# Nanobody replacements against a copper-binding protein from Actinomycetes

Target, a copper-binding protein from Actinomycetes (possibly one domain of it): MALAASISMAGVVSGCGSPDSAAPEAPTGPVVQVANMAYAPATLTVTAGDTVTWNFDDRGVTHDVVGVGAAKSVLRSRLMQTGTFTYTFTEPGTYEYTCSLHPEMTGTVVVTP

Starting nanobody binder, numbered sequentially along the chain: QVQLVESGGRLVQTGGSLRLSCAASGDTDGIELMGWFRQAPGKEREFVAAIVAEDGETYYADSVAGRFTISRDNAKNTVALQMNSLKPEDTAIYYCAALVDDDSDYDNRYWGQGTQVTVSS

All structures and outcomes below were computed rather than measured, and real binding may differ.

## Round 1: E54R/Y59N/D107Y

With E54R/Y59N/D107Y, the binder came out ahead of the starting design in the prediction. In CDR3, D107 had made no lasting contact, whereas Y107 lay against target V66, V68 and K72, plausibly giving their nonpolar carbons a ring to rest on. In CDR2, Y59 had touched target T62 and L79; the smaller N59 kept L79 and hydrogen-bonded to T62. Position 54 stayed free of steady contacts.

The pose shifted, adding a salt bridge from binder E57 to target R78 and a hydrogen bond from the binder's Y60 backbone to target Q81. Framework F47 gained target T62, while framework F37 lost target P103. All three replacements were kept.

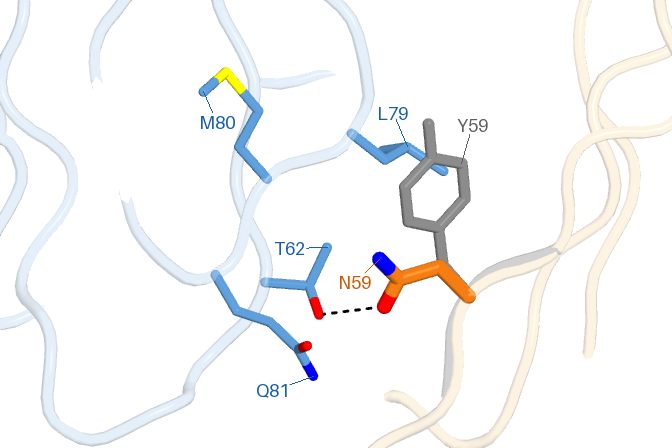
Y59N near target T62, L79 and Q81, with the old binder laid onto the new pose; the old side chain is gray, the new one orange and target residues blue. In every panel, a dashed line is a polar contact in that particular model; the discussion ignores those that don't recur across predictions.

## Round 2: E57R/Y107N

E57R/Y107N ranked far worse than the best design so far and was discarded. The variant could not be placed reliably on the target. Arginine at 57 would face target R78 with a like charge where there had been a salt bridge, and asparagine at 107 offers little nonpolar surface to target V66 and V68. Either could explain the loss.

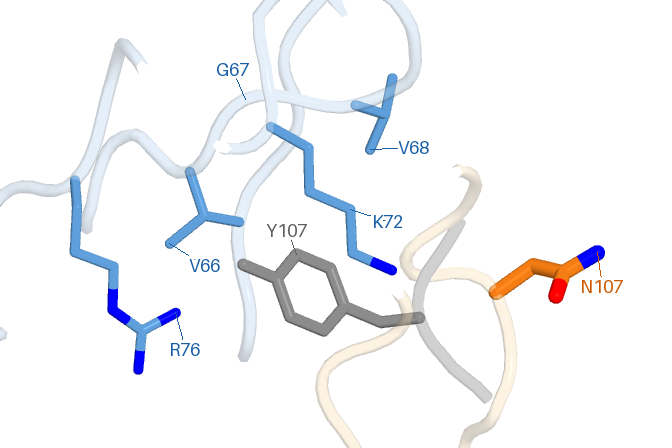
Y107N near target V66, V68 and K72, with the variant laid onto the earlier pose.

## Round 3: L99K/D103G/R109Y

The modelled interface improved with L99K/D103G/R109Y, and these CDR3 replacements were carried forward. K99 retained the leucine's contact with target S100 and added a hydrogen bond to it, although its charge came near target R76. Y109 still rested against target P103 but lacked the arginine's hydrogen bonds to the target backbone at C99 and S100. Position 103 only grazed target K72, before and after. These mixed changes did not reveal which replacement helped.

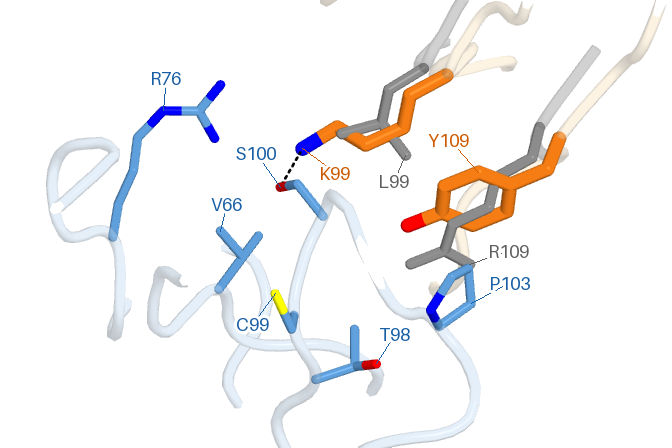
R109Y and L99K with target R76, C99, S100 and P103.

## Round 4: D101Q/D105S/Y106N

D101Q/D105S/Y106N made the modelled interaction much weaker and was dropped. In CDR3, D101 had formed a salt bridge with target K72, the D105 backbone had bonded to that of target G69, and Y106 had covered target V68 and G69 while hydrogen-bonding to target E96. The binder now adopted a different pose, with Q101 bonded to target R78, N106 bonded to target R76 and S105 just brushing R76. The new polar contacts apparently did not make up for the old anchors.

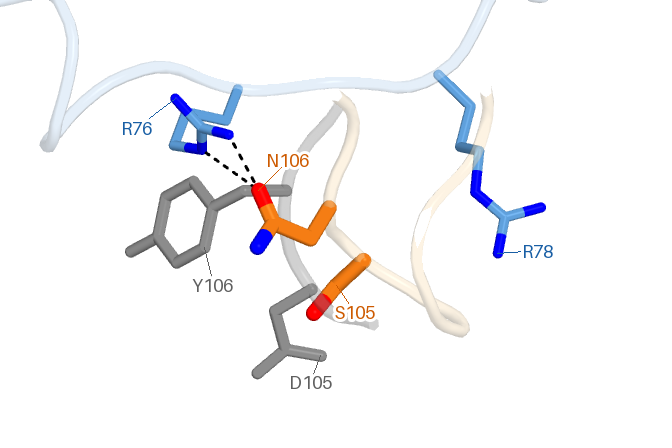
Y106N and D105S with target R76 and R78, the old binder laid onto the new pose.

## Round 5: N59Y/Y107R/Y109D

The N59Y/Y107R/Y109D variant fell far behind in the prediction and was not kept. Y59 touched target T62 and L79 without the asparagine's hydrogen bond. R107 kept target V66 and bonded to target S100, but lost target V68 and K72 and put a positive charge beside target R76, a probable cost. D109 gave up target P103. As the pose shifted, binder D101 paired with target R76 and binder Y60 lost its bond to target Q81.

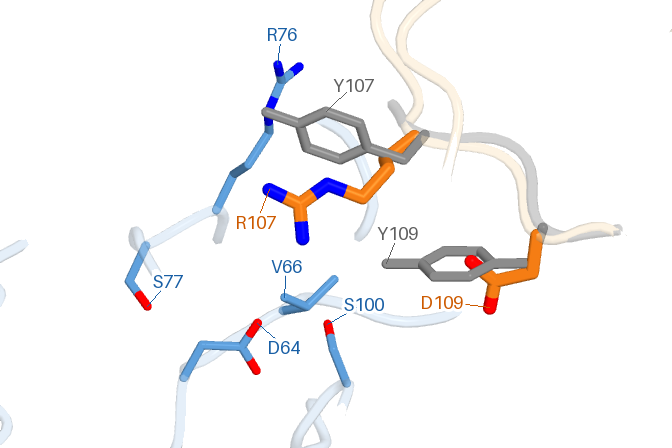
Y107R and Y109D with target V66, R76 and S100, the old binder laid onto the new pose.

## Round 6: S104D/D105Y/Y107T

The modelled interface deteriorated sharply with S104D/D105Y/Y107T, so the set was rejected. No dependable pose emerged. Binder positions 104 and 105 had used their backbones to bond to target K72 and G69, and Y107 had spanned target V66, V68 and K72. Threonine probably could not reach as far, and the neighboring replacements may have disturbed the loop.

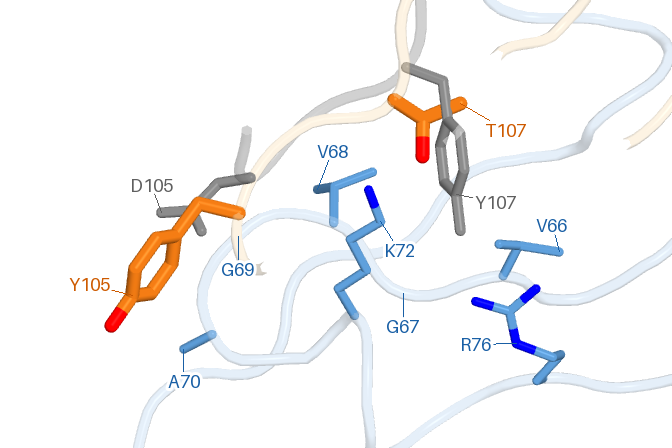
Y107T and D105Y with target V66, V68, G69 and K72.

## Round 7: D105T/N108K

D105T/N108K ranked better and became part of the best design so far. T105 preserved the backbone hydrogen bond to target G69, though not the aspartate's packing there, and CDR3 position 108 had no regular partner in either form. Binder N59 gained a bond to target Q81, binder D101 settled against target K72 and binder Y106 against target E96, while binder Y107 lost a bond to target R76. The benefit may therefore have been indirect.

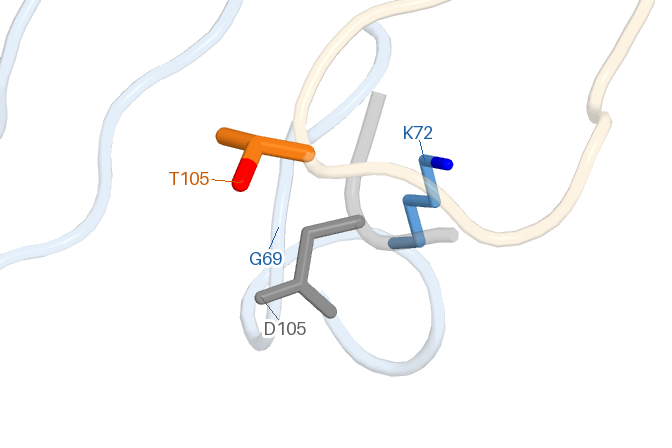
D105T with target G69 and K72.

## Round 8: Y107D/Y109M

Y107D/Y109M came out far behind in the prediction and was set aside. D107 formed a salt bridge with target K72, but lost the tyrosine's contact with target V68 and its bond to the backbone of target G67. M109 only skimmed target S100, whereas Y109 had bonded to that residue's backbone and also rested against target P103. One new charge pair seemed a poor exchange for two rings.

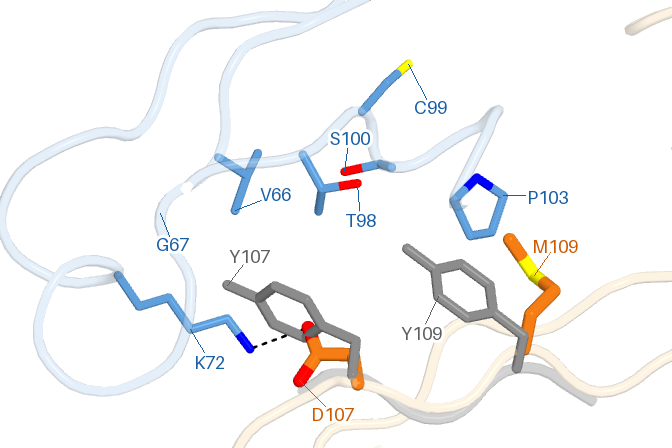
Y107D and Y109M with target G67, K72, S100 and P103.

## Round 9: L33Y/D101L

L33Y/D101L ranked much worse and was not retained. The prediction gave no trustworthy placement. In CDR1, L33 had lightly touched target L79, S100 and L101, where a tyrosine might be too bulky. Leucine at binder position 101 could not reproduce the salt bridge to target K72.

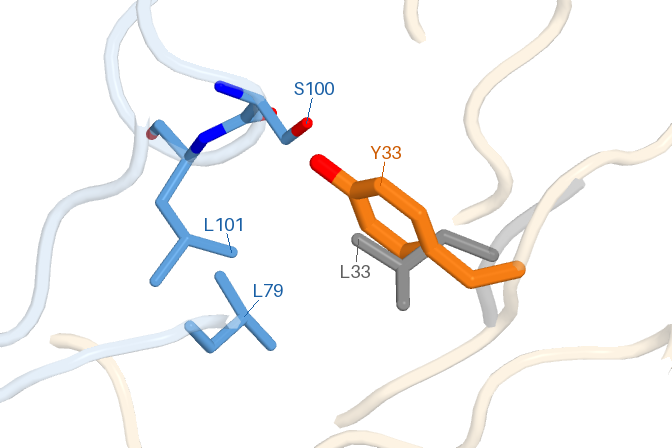
L33Y near target L79, S100 and L101, with the variant laid onto the earlier pose.

## Round 10: A50M/K99P/Y107N

With A50M/K99P/Y107N, the modelled interaction became far weaker, and the best design so far stood. The binding pose was uncertain. Methionine added bulk in CDR2 where A50 had just reached target L79, proline could not supply K99's hydrogen bond to target S100, and asparagine removed the ring lying against target V68 and K72. Any of these might have contributed.

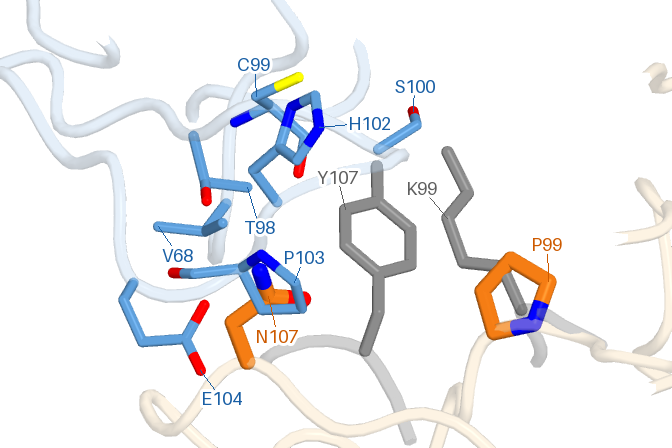
Y107N and K99P near target V68, S100 and P103, with the variant laid onto the earlier pose.

## Round 11: G103D/Y107L

G103D/Y107L ranked far worse and was abandoned. L107 made nonpolar contacts with target V66 and V68, but lost target K72 and the bond to the target G67 backbone. D103, like the glycine, only grazed target K72. In CDR2, E57 left target R78 and N59 lost its bond to the target L79 backbone. Hydrophobicity alone may be insufficient at 107, although the loss of glycine could also have mattered.

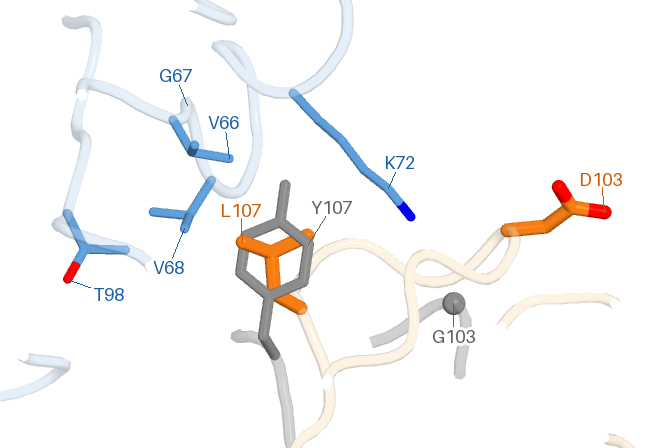
Y107L and G103D with target V66, G67, V68 and K72.

## Round 12: D55N/Y109H

The modelled interaction grew stronger with D55N/Y109H, and both replacements were adopted. H109 kept a ring against target P103 but gave up the tyrosine's contacts with target S100. Position 55, in CDR2, had no persistent contact as either residue. The contacts did not explain the gain.

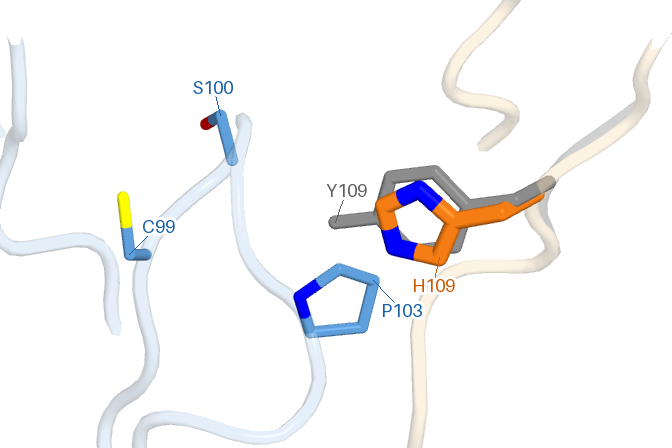
Y109H with target C99, S100 and P103.

## Round 13: N59R/Y106W/Y107R

N59R/Y106W/Y107R left the binder far behind in the prediction and was discarded. No convincing pose was found. N59 had bonded to target T62, Q81 and the L79 backbone, a compact network that a long arginine would probably not fit. Tryptophan lacks the hydroxyl with which Y106 likely bonded to target E96, and arginine at 107 displaced a ring touching target V66, V68, K72 and T98.

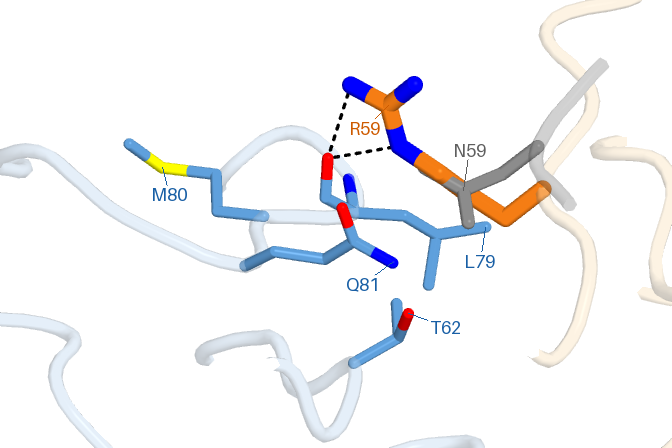
N59R with target T62, L79 and Q81.

## Round 14: E57P/G103A

E57P/G103A caused a large deterioration in the modelled interface and was dropped. The variant's position on the target was unresolved. Proline removed the acidic side chain lying against target R78 and may have distorted CDR2. G103 had hardly met target K72, so any cost of alanine more likely involved the shape of CDR3.

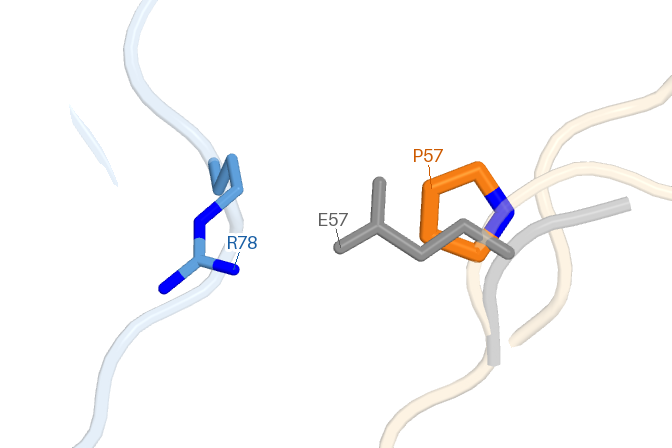
E57P near target R78, with the variant laid onto the earlier pose.

## Round 15: G103R/S104D

The design carrying G103R/S104D ranked far worse and was rejected. R103 found no stable partner, and D104 kept the serine's backbone bond to target K72. Binder H109 gained a bond to the target S100 backbone, but binder D101, Y106 and Y107 lost packing with target K72, E96 and V66, respectively. This suggested that the replacements had loosened the fit of CDR3.

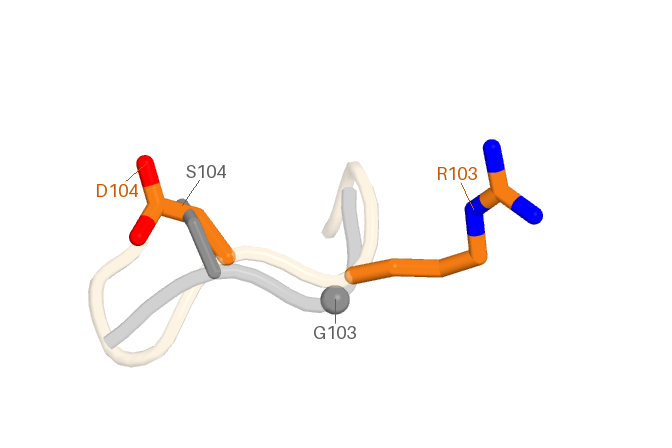
S104D and G103R, with no target residue close enough to be drawn.

## Round 16: E57K/Y106S

The modelled interaction weakened greatly with E57K/Y106S, and neither replacement was kept. The complex could not be predicted with confidence. Lysine would bring a like charge to target R78, and serine is probably too short to cover target V68 and bond to target E96 as Y106 had.

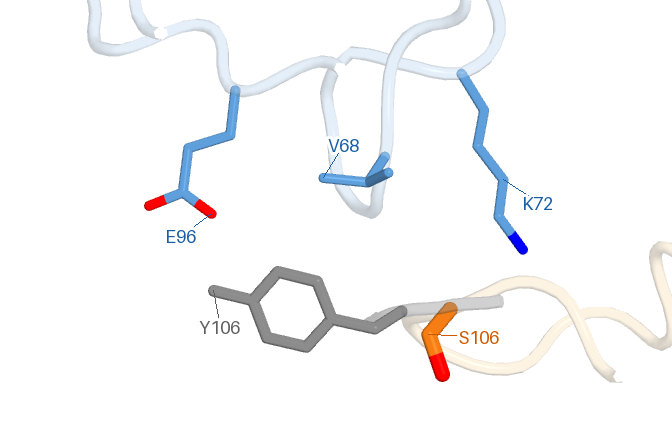
Y106S with target V68, K72 and E96.

## Round 17: D101W/Y106H

D101W/Y106H came out far behind in the prediction and was not adopted. In a different pose, W101 lay against target R78 and H106 made only glancing contact with target R76. The salt bridge to target K72 and the contacts with target V68 and E96 were gone, suggesting that at least one of these anchors had helped set the pose.

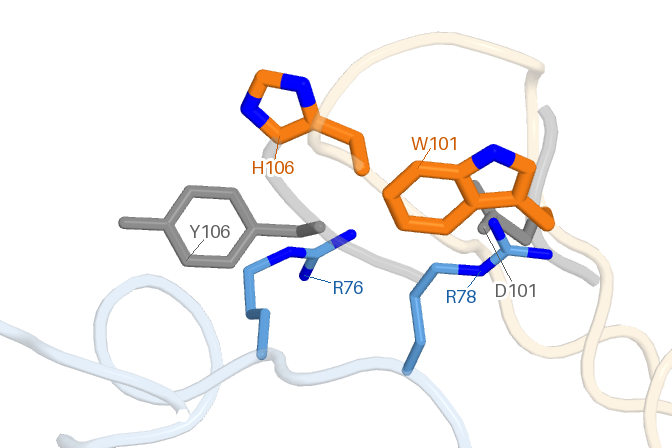
Y106H and D101W with target R76 and R78, the old binder laid onto the new pose.

## The best design and what the target favors

The best design came from round 12 and carried E54R/D55N/Y59N/L99K/D103G/D105T/D107Y/N108K/R109H. It ranked far better than the start, with a confidently predicted interface.

Final sequence: QVQLVESGGRLVQTGGSLRLSCAASGDTDGIELMGWFRQAPGKEREFVAAIVARNGETNYADSVAGRFTISRDNAKNTVALQMNSLKPEDTAIYYCAAKVDDGSTYYKHYWGQGTQVTVSS

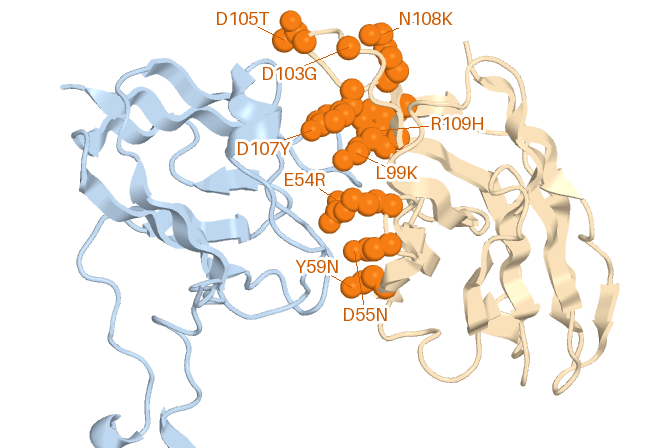
The whole final complex, with the target pale blue, the binder pale orange and side chains that differ from the start as orange spheres.

Because replacements always came in groups, the preferences at single positions were inferred. In CDR3, the predictions favored two tyrosines: Y107 over target V66, V68, K72 and T98 with a bond to the G67 backbone, and Y106 against target V68 with a bond to E96. They also favored acidic D101 opposite target K72, hydrogen-bonding K99 at target S100, and a histidine or tyrosine ring at binder position 109 against target P103. Glycine at binder position 103 may have helped shape the loop, whose backbone at 104 and 105 bonded to target K72 and G69.

In CDR2, the predictions favored acidic E57 beside target R78 and a small polar N59 bonding to target T62, Q81 and the L79 backbone. Binder L33, F37 and F47 supplied nonpolar contacts across target L79, L101 and T62, and the binder's Y60 backbone bonded to target Q81.

The predictions disfavored every variant that replaced binder Y106, Y107, D101, E57, N59 or G103 once it was in place. In particular, they argued against positive charge at binder positions 57 and 107, and against trading the tyrosines' broad contacts for isolated polar bonds.